A tyrosine in a loop marks this binding site, with a serine and a glutamate following it and several arginines spread over the surrounding surface. It belongs to the target, a PemK/MazF family toxin of a type II toxin-antitoxin system from Rhodobacterales.

Target sequence: MSHAATDPVYPGDIVSFRFPYSEGMAPYARPCVVLDATEDELLLAYGTSSRERANVGFELRVNAEFAECGLDRASRFVLARRIRIARSDPRLETNASGTPVLGRLTEALRLRKADLFARIKASWPEEAARLEAERRGLHPRKGDRRRRAGAPYRI

The starting design is an 84-residue helical minibinder: NEEELAKRFREFLEEFLREAKEEGDEEGVELAEDFLESDEDLGRIMNDLFIELDFMMADNDSEYLERIRKALKELFKAFMKFLQ

Every structure and every effect on binding here is computed, not measured. Each round tests a variant against the parent sequence, meaning the best design up to that point.

## Round 1: D34R

Suppose you are deciding whether to order the D34R variant. Does it bind better or worse than the parent sequence?

Result: Neither; predicted binding is about the same. The binder's Asp34, in helix 2, only grazes target Ser50, Arg53 and Ala54. Arginine brings a like charge near target Arg76, but the pose shifts and binder Glu52 gains a salt bridge to that residue, perhaps compensating. The replacement is not kept.

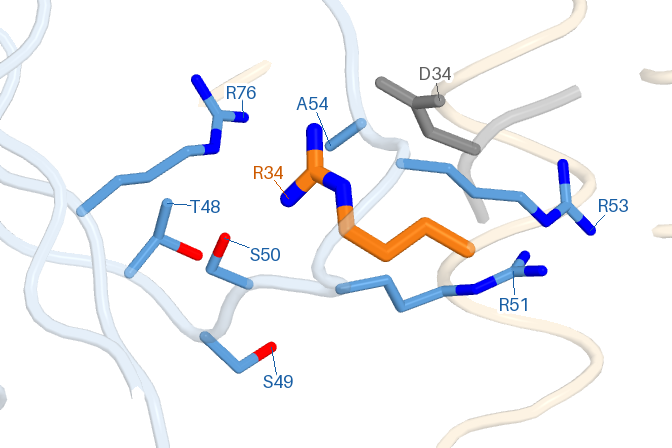
D34R near target Ser50, Arg53 and Arg76, with the old side chain gray, the new one orange and target residues blue. Here and below, any dashes link polar atoms that lie close in one sampled model; the text follows the consensus of the predictions, so the two can differ.

## Round 2: N47Y

In what direction, if any, does N47Y move binding?

Result: Predicted binding stays put. Asn47, in binder helix 3, rests against target Tyr28. Tyrosine reaches further, meeting target Phe19, Tyr21, Pro27, Tyr28 and Arg30 and hydrogen bonding to the backbone of Phe19 and Tyr28. However, the binder moves and gives up other contacts, including that of its Asp54 with target Tyr21. Gains and losses appear to cancel, and Asn47 stays.

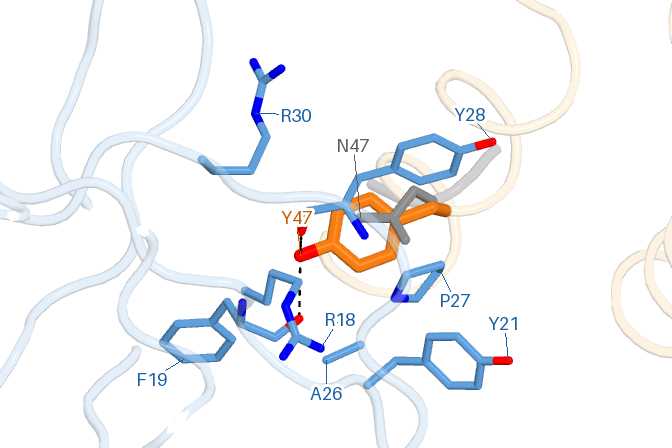
N47Y among target Phe19, Tyr21, Pro27, Tyr28 and Arg30.

## Round 3: I51W

Does the I51W variant outperform the parent sequence?

Result: No, it is predicted to underperform. The binder's Ile51, in helix 3, nestles among target Phe19, Tyr21 and Tyr46. The tryptophan variant cannot be placed reliably, so its contacts are unknown, but the double ring may be too bulky for this aromatic patch. Ile51 is retained.

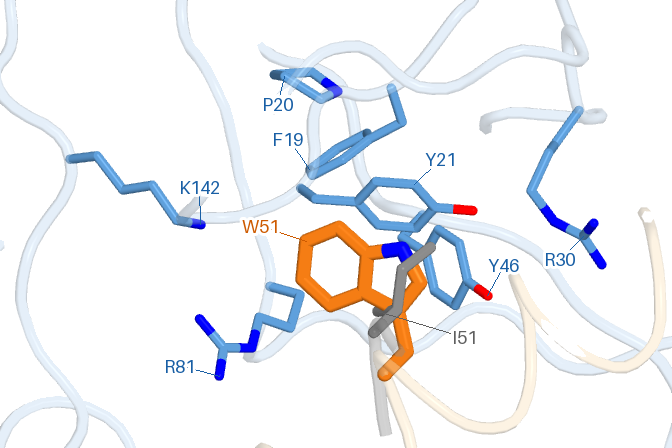
I51W beside target Phe19, Tyr21 and Tyr46.

## Round 4: F55Q

Does F55Q strengthen or weaken the complex?

Result: It greatly weakens the modelled complex. One turn further along helix 3, binder Phe55 lies against target Phe19, Arg81 and Tyr153. With glutamine, no dependable binding arrangement emerges. A flexible polar amide is probably a poor substitute for a flat nonpolar ring here, and Phe55 remains.

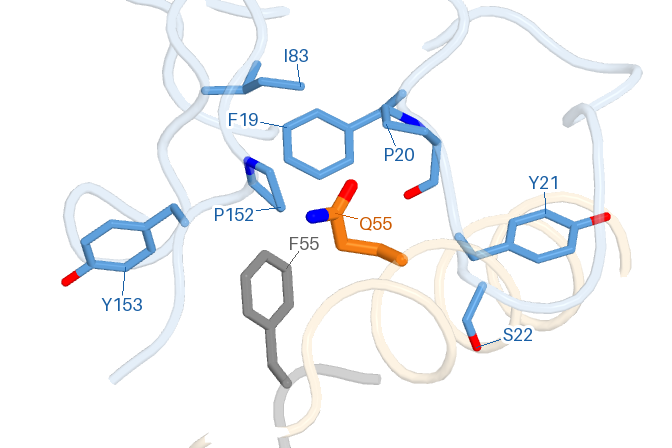
F55Q near target Phe19 and Tyr153, with the variant laid onto the earlier design's pose.

## Round 5: L72K

Is the L72K variant a tighter or a looser binder than the parent sequence?

Result: Much tighter, by prediction. Leu72, in binder helix 4, has no consistent contact with the target. Lysine hydrogen bonds to target Ser22 and lies along Glu23, forming a salt bridge with it. As the pose adjusts, binder Phe76 settles against target Tyr21 and Glu23, while binder Glu27 loses its salt bridge to target Arg81 and binder Arg69 its hydrogen bond to Ser22. Matching the loop's negative charge likely outweighs the losses. L72K is carried forward.

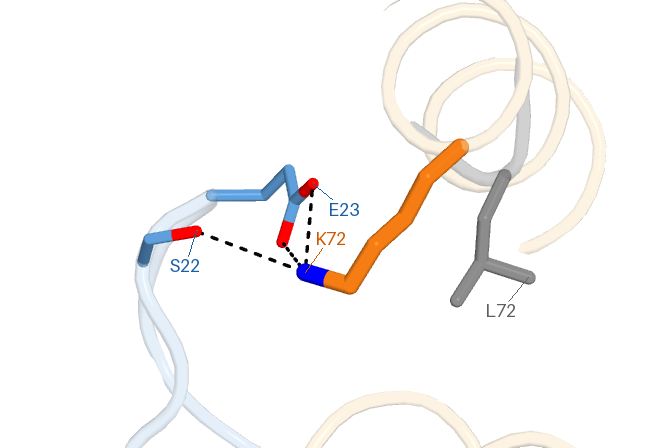
L72K with target Ser22 and Glu23, the old binder laid onto the new pose.

## Round 6: F76H

If you order the F76H variant, should you expect better or worse binding?

Result: Better; predicted binding improves. In helix 4, binder Phe76 sits against target Tyr21 and Glu23. Histidine preserves that packing and adds a hydrogen bond to Tyr21, while binder Asn47 loses its own bond to that tyrosine. A ring with polar nitrogens seems to suit these neighbours better than a purely nonpolar one. F76H joins the parent sequence.

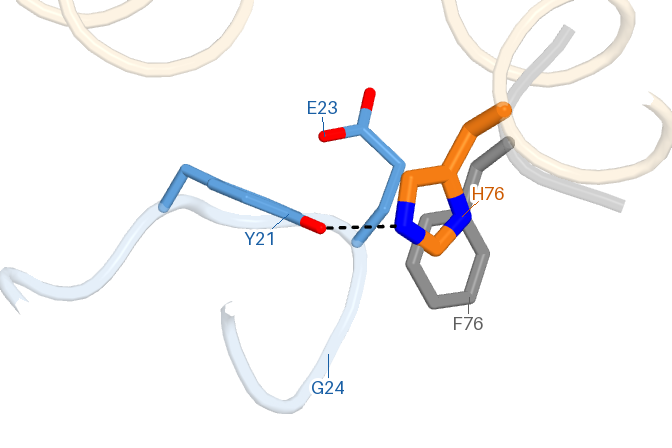
F76H beside target Tyr21, Glu23 and Gly24.

## Round 7: N60Y

Which way, if at all, does N60Y move binding?

Result: Neither way; computed binding holds level. Asn60 lies in a binder loop and makes no lasting target contact. Tyrosine leans on target Arg145 in a shifted pose, but this contact outside the main site apparently adds little. The parent sequence is unchanged.

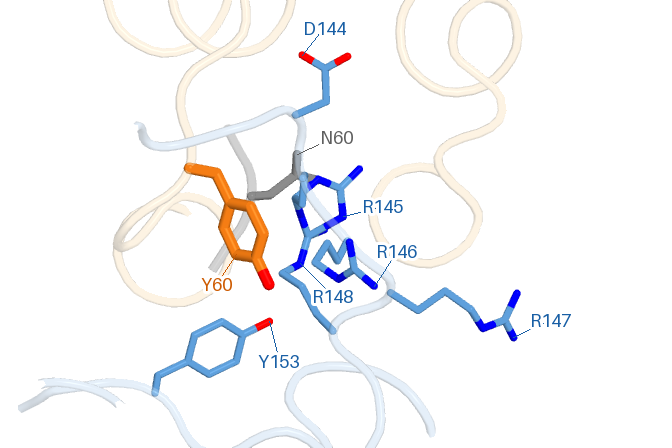
N60Y near target Arg145 and its neighbours, the old binder laid onto the new pose.

## Round 8: E52F

Does the E52F variant beat the parent sequence at binding?

Result: No, it is expected to do worse. The binder's Glu52, in helix 3, touches target Tyr46 and forms a salt bridge with Arg76. Phenylalanine contacts target Tyr46 and Thr48 but cannot form that bridge. Binder Asn47 also loses a hydrogen bond to the backbone of target Tyr28, and binder Asp48 its packing against target Arg30. The new packing probably fails to repay these losses, and Glu52 stays.

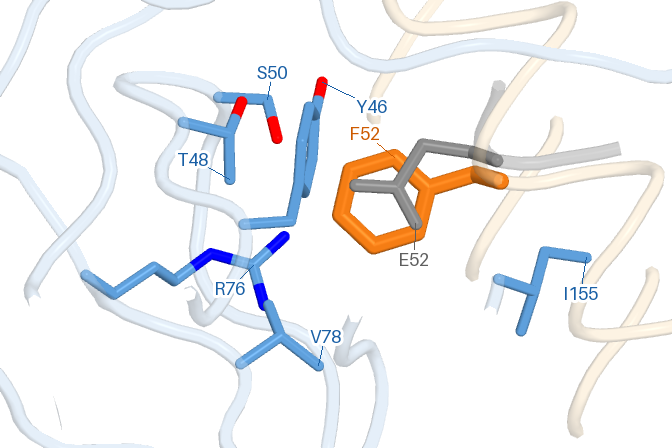
E52F with target Tyr46, Thr48 and Arg76.

## Round 9: F79M

Is the complex stronger or weaker with F79M?

Result: It is predicted to be far weaker. Phe79, in binder helix 4, rests on target Pro27 and Tyr28, and the methionine variant has no trustworthy pose. Since methionine is also hydrophobic, the result suggests that shape matters: a rigid aromatic face fits well against proline and tyrosine rings. Phe79 is kept.

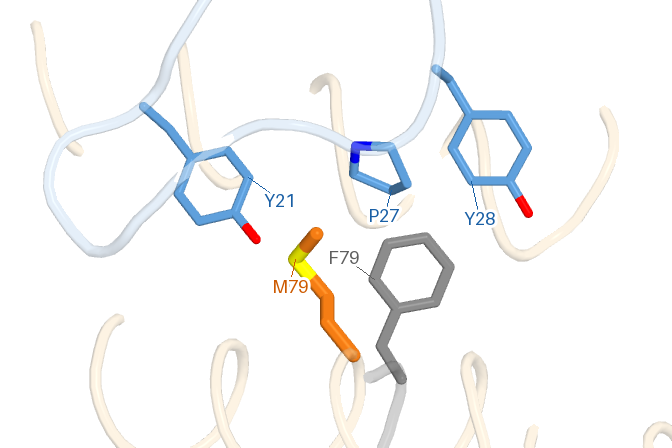
F79M beside target Tyr21, Pro27 and Tyr28.

## Round 10: E27S

Relative to the parent sequence, does the E27S variant bind more tightly or more loosely?

Result: Neither; predicted affinity is about equal. The binder's Glu27, in helix 2, has no stable target partner at this stage, so there is presumably little to lose. Serine just brushes target Ala54, and in the shifted pose binder Glu30 gains a salt bridge to target Arg53 without evident benefit. E27S is set aside.

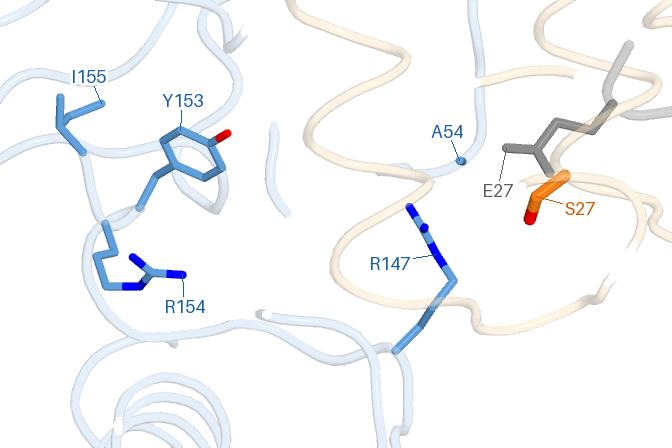
E27S near target Ala54, Tyr153 and Ile155.

## Round 11: D41M

You are weighing an order for the D41M variant. Does it bind better or worse?

Result: Far worse; predicted binding drops sharply. Asp41, in a binder loop, only skims target Tyr28, and methionine only skims target Arg73, so these direct contacts do not explain the drop. The pose changes, costing binder Asp34 its packing on target Arg51, binder Glu40 its hydrogen bond to target Ser49 and binder Phe79 its contact with target Tyr28. Aspartate may help set the loop's shape, and it stays.

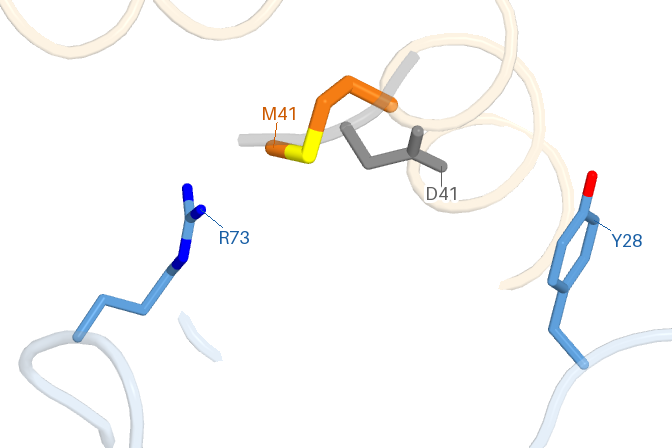
D41M with target Tyr28 and Arg73.

## Round 12: L31D

Does L31D move binding upward, downward or not at all?

Result: Modelled binding stays about where it is. Neither leucine nor aspartate at this position in binder helix 2 holds a contact with the target, which may explain the tolerance. The pose shifts and binder Phe55 picks up target Tyr153, with no clear advantage. Leu31 remains.

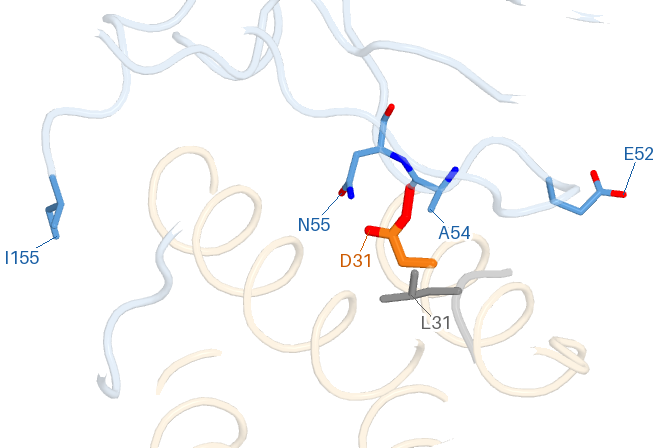
L31D near the target's Glu52, Ala54 and Asn55.

## Round 13: E27Y, F50W, M56L and D59E

Does a variant combining E27Y, F50W, M56L and D59E outperform the parent sequence?

Result: Yes, it is predicted to outperform. Where binder Glu27 has no regular partner, Tyr27 lies against target Ala54 and hydrogen bonds to Arg81. In helix 3, binder Phe50 contacts target Tyr21, and the larger Trp50 spans both Tyr21 and Glu23. Further along that helix, neither Met56 nor Leu56 engages the target steadily, and Glu59 loses the faint contact that Asp59 has with target Arg147.

In the new pose, binder Lys73 meets target Glu23, while binder Glu40 loses its hydrogen bond to target Ser49 and binder Phe79 leaves target Tyr28. The new aromatic rings are plausible contributors, but no replacement is tested alone, so none can take the credit. All four are carried forward.

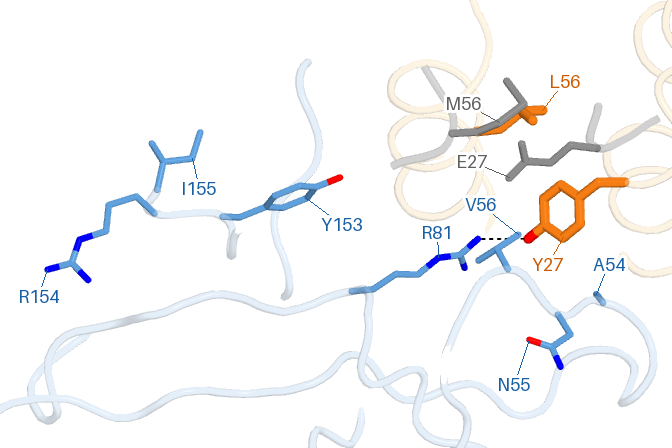
E27Y and M56L with target Ala54, Arg81 and Tyr153.

## Round 14: D34E

Does D34E make the complex stronger or weaker?

Result: Neither, according to the prediction. The binder's Asp34 now lies against target Ser50 and Arg51, forming a salt bridge with Arg51 and a hydrogen bond to its backbone. Glutamate reproduces these contacts, suggesting that either length of acidic side chain fits. Asp34 stays.

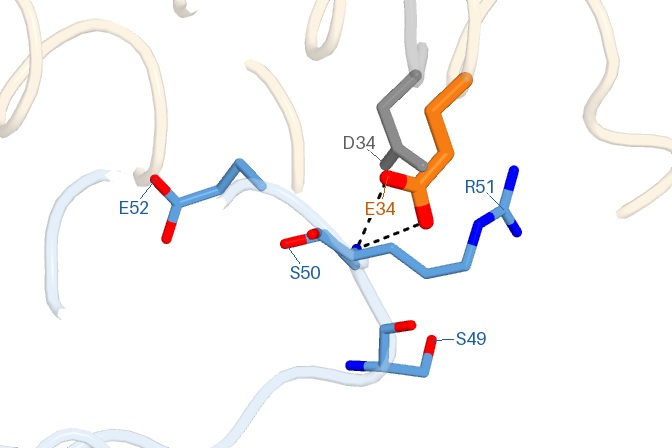
D34E beside target Ser50 and Arg51.

## Round 15: K73D

Is the K73D variant a tighter or a looser binder?

Result: Looser, as computed. Lys73, in binder helix 4, rests against target Glu23. Aspartate places a negative charge beside that glutamate, and the neighbouring binder Lys72 loses both its hydrogen bond to target Ser22 and its packing on Glu23. Repulsion probably unsettles this part of the interface. Lys73 is retained.

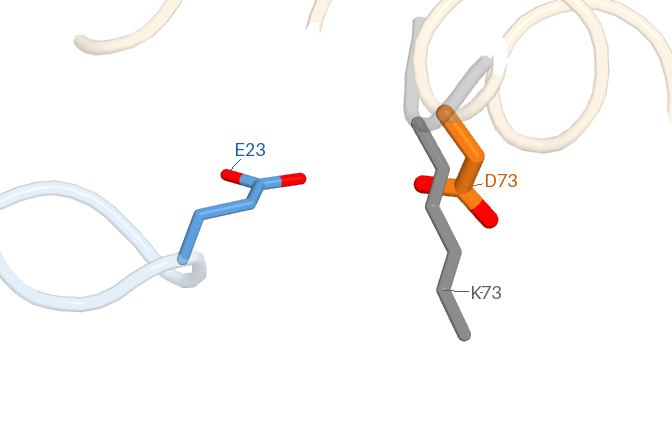
K73D with target Glu23, the old binder laid onto the new pose.

## Round 16: H76F

Would an order for the H76F variant get you a better or a worse binder?

Result: A much worse one; predicted binding falls steeply. Phenylalanine at binder position 76 still touches target Tyr21 and Glu23 but lacks histidine's hydrogen bond to Tyr21. Binder Lys72 also loses its bond to target Ser22, and binder Lys73 and Phe79 lose their packing on target Glu23 and Pro27, respectively. Together with round 6, this suggests that histidine helps seat helix 4 on the target loop. His76 stays.

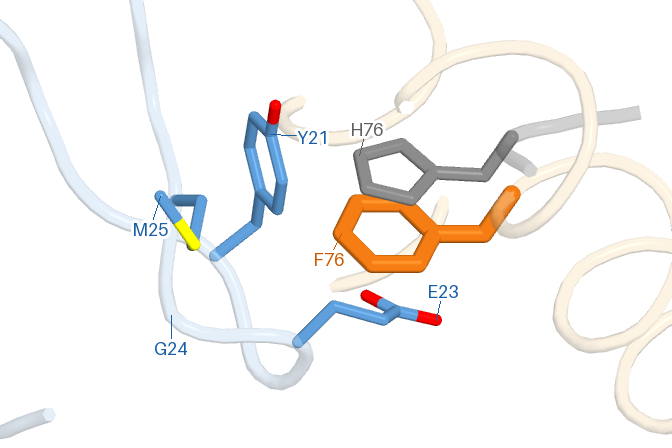
H76F beside target Tyr21, Glu23 and Gly24.

## What this target wants

The best design is the round 13 variant, carrying E27Y, F50W, M56L, D59E, L72K and F76H. It is predicted to bind far better than the starting design, with a confidently modelled interface.

Final sequence: NEEELAKRFREFLEEFLREAKEEGDEYGVELAEDFLESDEDLGRIMNDLWIELDFLMAENDSEYLERIRKAKKELHKAFMKFLQ

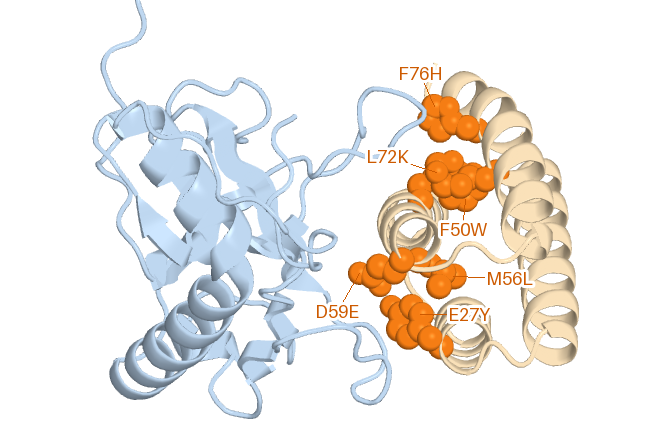
The whole final complex, with the target pale blue, the binder pale orange and side chains that differ from the start as orange spheres.

The predictions favor a closely fitted hydrophobic center: isoleucine at binder position 51 and phenylalanine at 55 against the patch around target Phe19 and Tyr46, with phenylalanine at 79 on target Pro27. For the target loop from Tyr21 to Glu23, they favor lysines at binder positions 72 and 73 and a hydrogen-bonding ring, histidine, at 76. Binder Tyr27 and Trp50 are supported only as part of a group.

Acidic side chains suit the target's arginines. In the final model, binder Asp34 pairs with target Arg51, binder Asp48 with target Arg30 and binder Glu52 with target Arg81, although position 34 tolerates both replacements tried.

The predictions argue against tryptophan's bulk at binder position 51, losing the ring at 55 or 79, phenylalanine at 52 or 76, a negative charge at 73 and methionine in place of the loop's Asp41. Added contacts alone, as with tyrosine at 47 or 60, are not enough to improve predicted binding.